Mutating a minibinder against a phage gp6-like connector protein

The target was a phage gp6-like head-tail connector protein from Bacteroidales: MSYIDLKTAKKHLIIEDDFTDDDEYIAMLIEVAEKTVSEEICEDLKDLEDEGGKIPPPLLYAICLQIGDYYAHRETINFGPSMNLIPVYKRLIGLYRNYSK

The starting design was an 80-residue minibinder: SLSKEAKRILKMYANAFIPILEDPGLNSPALISDIRNAMIAQIEEHFDEKSAKRKVKEFEKAKTKKKLLKAVKKLRKDLN

A model of the two together, with the target as the first chain:
Amino acid sequence: MSYIDLKTAKKHLIIEDDFTDDDEYIAMLIEVAEKTVSEEICEDLKDLEDEGGKIPPPLLYAICLQIGDYYAHRETINFGPSMNLIPVYKRLIGLYRNYSK
Amino acid sequence: SLSKEAKRILKMYANAFIPILEDPGLNSPALISDIRNAMIAQIEEHFDEKSAKRKVKEFEKAKTKKKLLKAVKKLRKDLN
């Protein structure tokens, strides 16, 4: 159950459909990114779904940013490589952050 | 010129930002500035000093959402 499928993530990451070496890793990154966004906005993403099971587009963009950053820096992720993305990411999730919780 | 890995990283950032810049509901000047700055940082990280300086100037001139979208799309195309 994820809001971004593997094929879409691979297109975002500039990975050819027939290159499957990282498929399991990318699937894990999708899960991690969705959980991270949910935790940071203090909301279950399921509670933000519309009638068709879709979450607000800015959250999808934030999830894609996280996946891309993790994959691009998968060997240096514990390094502060996300510093230049942090403002964009924070602004996107901030639209939906529930500060009362 | 840029390594294959650097090109992929830059194209991935472009792919992440283009949908945001195309979303008619996302017009905050602060968001647009944050994206411009993120692209500038990635350009400075991956291009040699002379090329980076030239490309950064192009992005600094892109003051509107529409101009920034055009600059990001051009960069992505040029990396092919």

The site was mostly helical. The binder's first helix lay along target residues His12 to Ile14 and a largely hydrophobic surface including Tyr61, Leu65 and Ala72. The following loop met target Pro58 and Tyr61, and the second helix met target Asn84, Pro87, Val88 and Arg91. All structures and binding outcomes here were computed rather than measured. Each design was made from, and compared with, the best one so far, called the current lead.

N15K with L31D was flagged as probably binding far more loosely than the starting design. Binder Asn15 had hydrogen-bonded to the backbone of target His12, and binder Leu31 had rested against target Arg91. The variant could not be placed reliably, so its contacts were unknown. An aspartate near an arginine can look attractive, but it gives up the nonpolar surface that leucine offers to the arginine's stem.

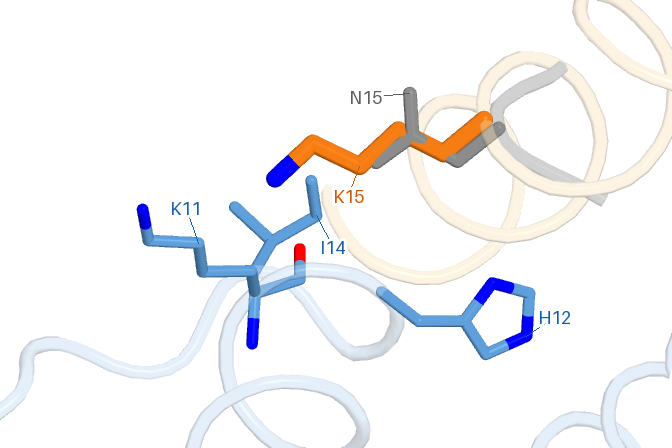
N15K laid onto the earlier pose, with the old side chain gray, the new one orange, and target Lys11, His12 and Ile14 blue. These views use one predicted model apiece and draw its polar contacts as dashes; a bond that most other predictions lack is treated as absent in the text.

The N15V and A41R variant looked like neither a better nor a worse binder in the model, and was set aside. Binder Val15 exchanged the backbone hydrogen bond for contact with target His12 and Ile14. Binder Arg41 and the backbone of Ala38 gained hydrogen bonds to target Asn84, while binder Ala16 lost touch with target Leu65. Gains and losses may have cancelled.

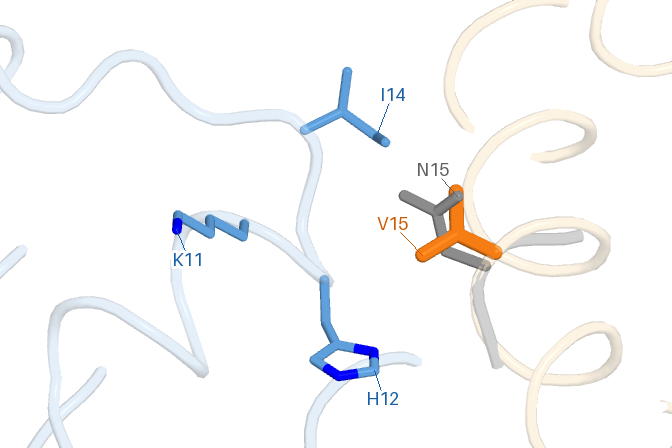
N15V beside target Lys11, His12 and Ile14.

For D34P with E45H, the predicted binding verdict was strongly unfavorable. Binder Asp34, in the second helix, had formed a salt bridge with target Arg91 and touched Pro87 and Val88, whereas binder Glu45 only grazed target Asn84. No dependable pose emerged. Proline removes the charge and tends to disrupt helices, making D34P the likelier cause, though the mutations were not separated.

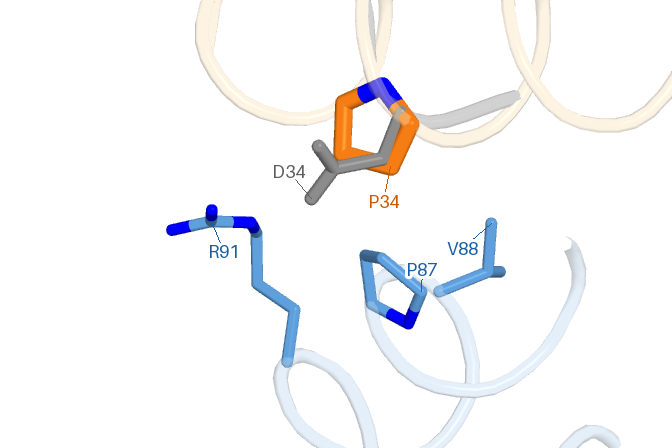
D34P laid onto the earlier pose, near target Pro87, Val88 and Arg91.

With A16L and I20T, predicted affinity was retained, and the current lead stayed unchanged. In the binder's first helix, Leu16 reached target Cys64 as well as Leu65, but Thr20 only brushed target Tyr61 and Leu92, against which isoleucine had nestled. Binder Leu31 picked up target Leu92. Better hydrophobic filling at one position may have offset poorer filling at the other.

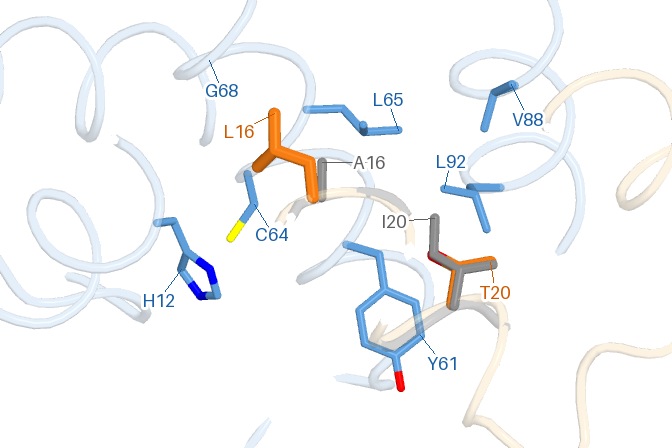
A16L and I20T among target residues including Tyr61, Cys64, Leu65 and Leu92.

F17D with L31D was flagged as probably much looser than the current lead. Binder Phe17 had reached from the first helix to target Leu65, Leu85 and Val88, and binder Leu31 had met target Arg91. The model found no convincing placement. Both mutations put carboxylates where hydrocarbon had been, and the cost of stripping water from those charges was a plausible explanation.

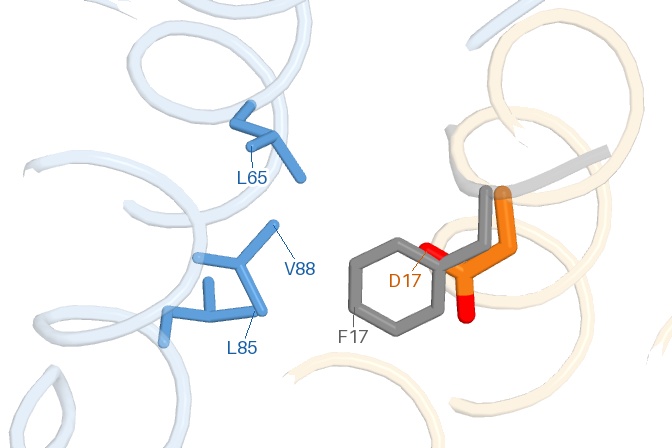
F17D laid onto the earlier pose, facing target Leu65, Leu85 and Val88.

The F17I and D23M variant looked like a far worse binder in the prediction. It removed the aromatic ring of binder Phe17 and the carboxylate of loop residue Asp23, which had hydrogen-bonded to target Tyr61. The new contacts were uncertain, and either loss could have mattered. Both replacements were hydrophobic, so that property alone was apparently insufficient.

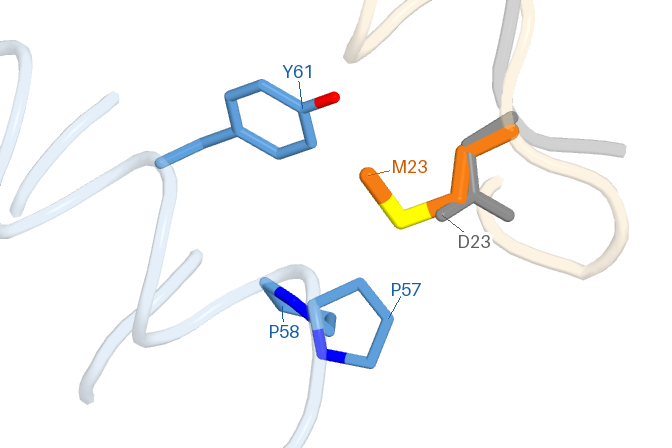
D23M near target Pro57, Pro58 and Tyr61.

For R8Y with L31S, the computed verdict on binding was strongly unfavorable. Binder Arg8, in the first helix, had leaned on target Ile14 and Tyr71, close to the like charge of Arg74. Tyrosine would remove that repulsion, but serine at binder position 31 would also remove most of a hydrophobic side chain. With no trustworthy pose, the two effects could not be untangled.

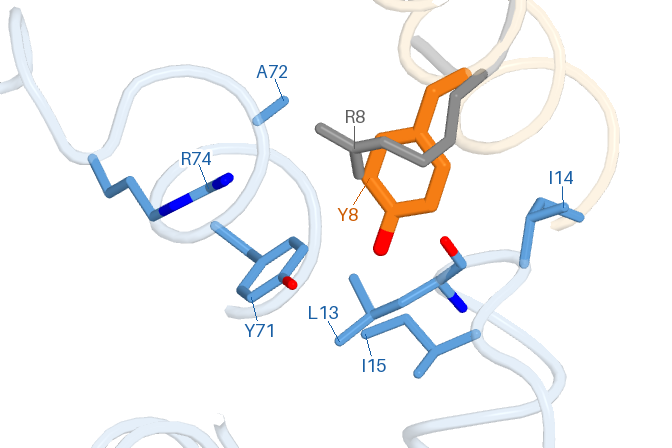
R8Y laid onto the earlier pose, among target residues including Ile14, Tyr71 and Arg74.

With A38L and A41H, predicted affinity improved, and this design became the current lead. In the binder's second helix, Ala38 had scarcely reached the target, whereas Leu38 settled against target Asn84 and Leu85. Binder His41 kept alanine's contact with target Asn84 and added a hydrogen bond. Elsewhere, binder Tyr13 and Phe17 lost target Leu85, and Phe17 also lost target Val88. The larger side chains seemed to fill enough unused space to outweigh those losses, although neither could be credited alone.

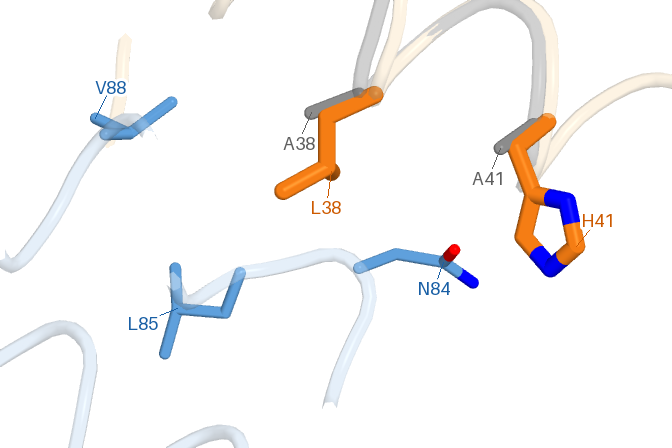
A38L and A41H beside target Asn84, Leu85 and Val88.

I20Q with Q42V was flagged as probably far looser than this new lead. Binder Ile20 had been pressed against target Tyr61, while binder Gln42 by now made no consistent target contact. The variant's binding geometry was unresolved. A polar amide may have been a poor substitute for isoleucine against the aromatic ring, or valine may have weakened the second helix. Since threonine at position 20 had been tolerated alongside A16L, polarity alone was an incomplete explanation.

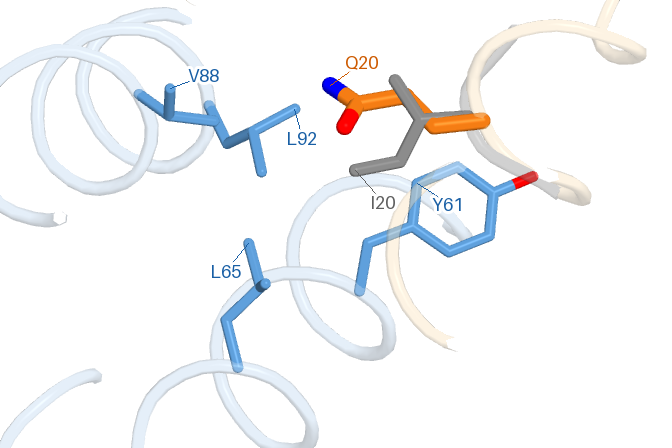
I20Q laid onto the earlier pose, near target Tyr61, Leu65, Val88 and Leu92.

The L31Q variant looked like a much worse binder than the current lead in the model. Binder Leu31 had lain against target Arg91 and Leu92, and with glutamine there the complex could not be modelled with confidence. This single mutation isolated the position. Glutamine is similar in size but polar, suggesting that the spot needed hydrophobic contact, in keeping with the earlier pairs containing L31D or L31S.

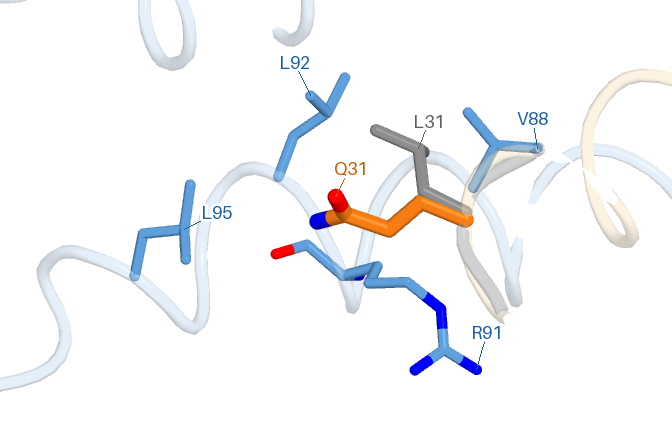
L31Q laid onto the earlier pose, facing target Val88, Arg91, Leu92 and Leu95.

For D34R with L38M, the predicted binding verdict was heavily unfavorable. Binder Asp34 had paired with target Arg91, and binder Leu38 had covered target Asn84 and Leu85. No reliable structure showed the replacements. Reversing the charge probably turned a salt bridge into a repulsion, though the more flexible methionine may also have contributed.

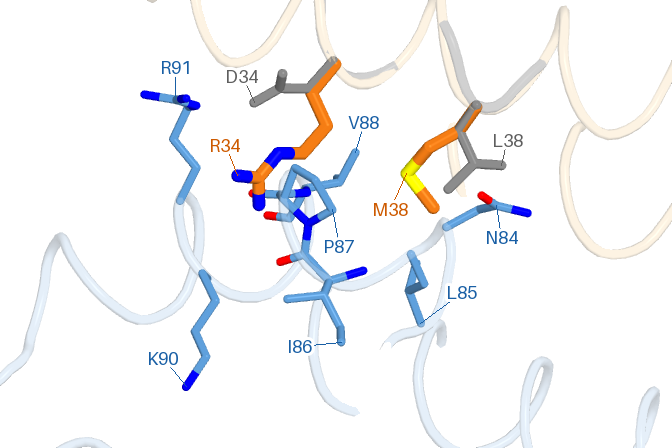
D34R and L38M laid onto the earlier pose, with target residues including Asn84, Leu85, Pro87 and Arg91.

With L26I and L31W, predicted affinity diminished sharply. In the binder's loop, Ile26 kept target Tyr61 but lost leucine's contact with Pro58. Binder Trp31 added target Val88 and Leu95 to the existing contacts with Arg91 and Leu92. Binder Phe17 regained target Val88, while binder Arg8 lost target Ile14. These contacts did not readily explain so large a drop, though the bulky indole might have shifted the fit.

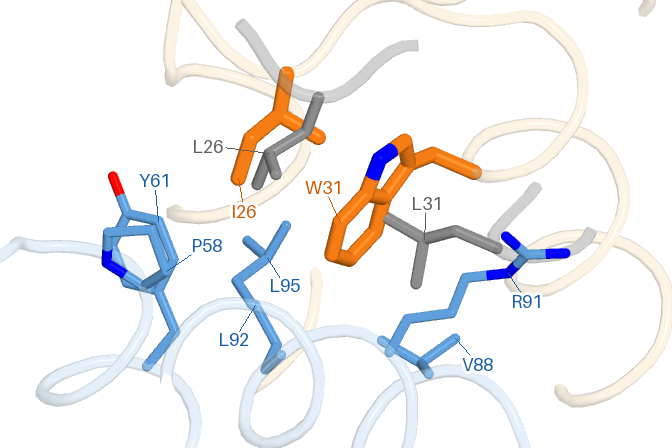
L31W and L26I with target Pro58, Tyr61, Val88, Arg91, Leu92 and Leu95.

A16L with A30E was flagged as probably tighter than the current lead, and both mutations were carried forward. Binder Leu16 touched target His12, Cys64 and Leu65, where alanine had reached only Leu65. Binder Glu30, in the second helix, lay against target Arg91 as alanine had, bringing an opposite charge but no modelled salt bridge. Binder Leu38 gained target Val88, while binder Tyr13 lost its hydrogen bond to target Asp69 and binder Asp23 its packing against target Tyr61. Fuller packing and charge attraction may both have helped. The earlier neutral pairing of A16L hinted that I20T had masked a benefit, but A16L was never tested alone.

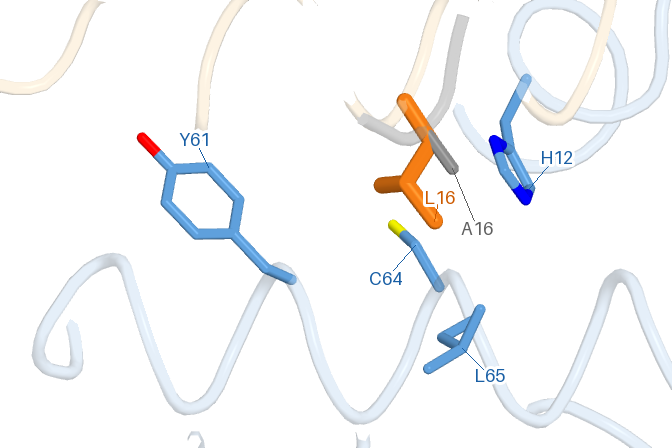
A16L beside target His12, Tyr61, Cys64 and Leu65.

For M12D, the computed binding verdict was strongly unfavorable. Binder Met12, in the first helix, had fitted against target His12, Leu13 and Gly68, and the variant gave no credible pose. Glycine leaves room on a helix surface that a long, flexible side chain can fill. Aspartate was probably both too short and too polar for that space.

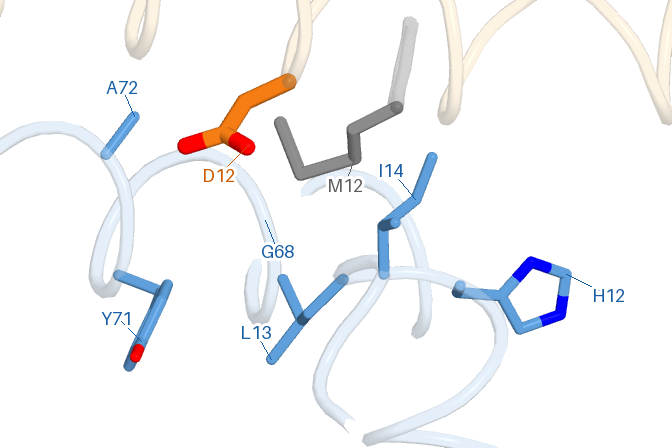
M12D laid onto the earlier pose, among target residues including His12, Leu13 and Gly68.

The K11L variant looked like a better binder in the prediction and became the current lead. Binder Lys11, in the first helix, had touched target Ile14, and leucine kept the same partner, so no new contact accounted for the gain. A branched hydrocarbon probably suited that isoleucine better than a flexible, charged side chain did.

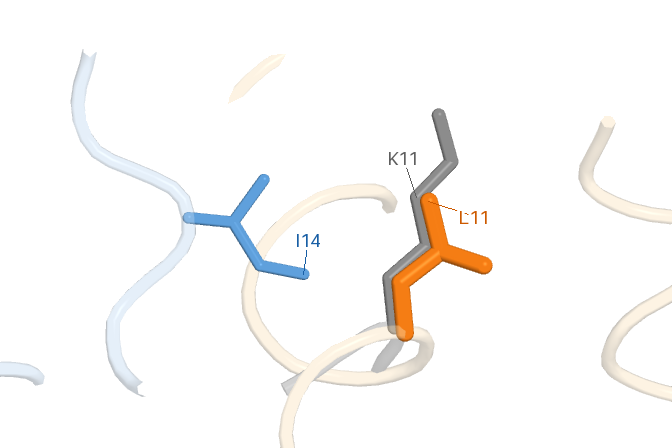
K11L next to target Ile14.

With F17W and D34Y, predicted affinity fell far below that of the current lead. Binder Phe17 had contacted target Leu65, and binder Asp34 had still held its salt bridge to target Arg91 beside Pro87 and Val88. The model could not settle on a placement. Both larger side chains may have crowded the interface, and tyrosine could not supply the lost negative charge.

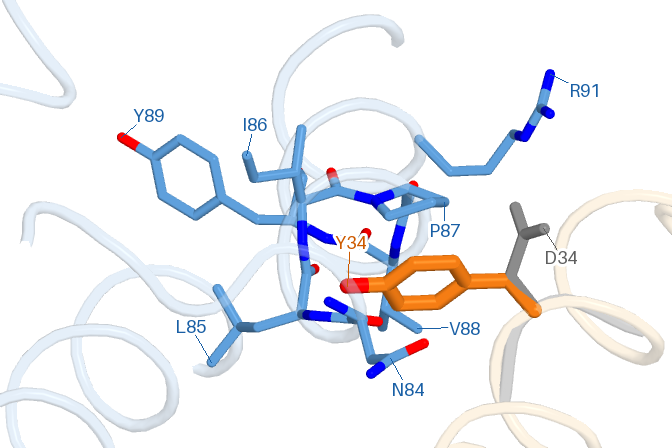
D34Y laid onto the earlier pose, near target residues including Pro87, Val88 and Arg91.

The best design overall carried K11L, A16L, A30E, A38L and A41H: SLSKEAKRILLMYANLFIPILEDPGLNSPELISDIRNLMIHQIEEHFDEKSAKRKVKEFEKAKTKKKLLKAVKKLRKDLN

It was predicted to bind far better than the starting design, and its interface was modelled with confidence.

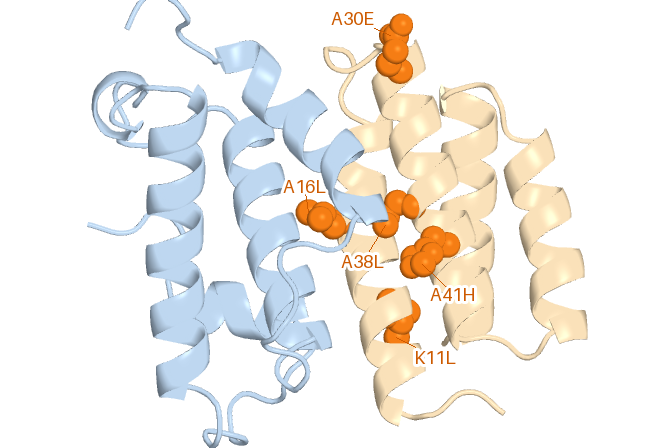
The final complex, with the target pale blue, the binder pale orange, and side chains that differ from the start as orange spheres.

Overall, the predictions favored a hydrophobic face on the binder's first helix: Leu11 against target Ile14, Met12 over target Leu13 and Gly68, Leu16 and Phe17 around target Leu65, and Ile20 against target Tyr61. Binder Leu26 extended this surface from the loop to target Pro58. On the second helix, they favored a medium-sized aliphatic residue, Leu31, against target Arg91 and Leu92, and Leu38 across target Asn84, Leu85 and Val88. The preferred polar residues had matching partners, with acidic binder Asp34 and Glu30 beside target Arg91, and binder His41 hydrogen-bonded to target Asn84.

The evidence was clearest at binder positions 11, 12 and 31, which were each mutated alone. There the predictions preferred leucine to lysine at 11, and argued against a short, charged residue at 12 or a polar one at 31. Paired mutations suggested, less firmly, avoiding replacements of Asp34 or Phe17, or a residue as large as tryptophan at 31. The predicted gains came from enlarging alanines that faced the target and matching a hydrophobic partner, while keeping the central hydrophobic residues and the salt bridge to target Arg91.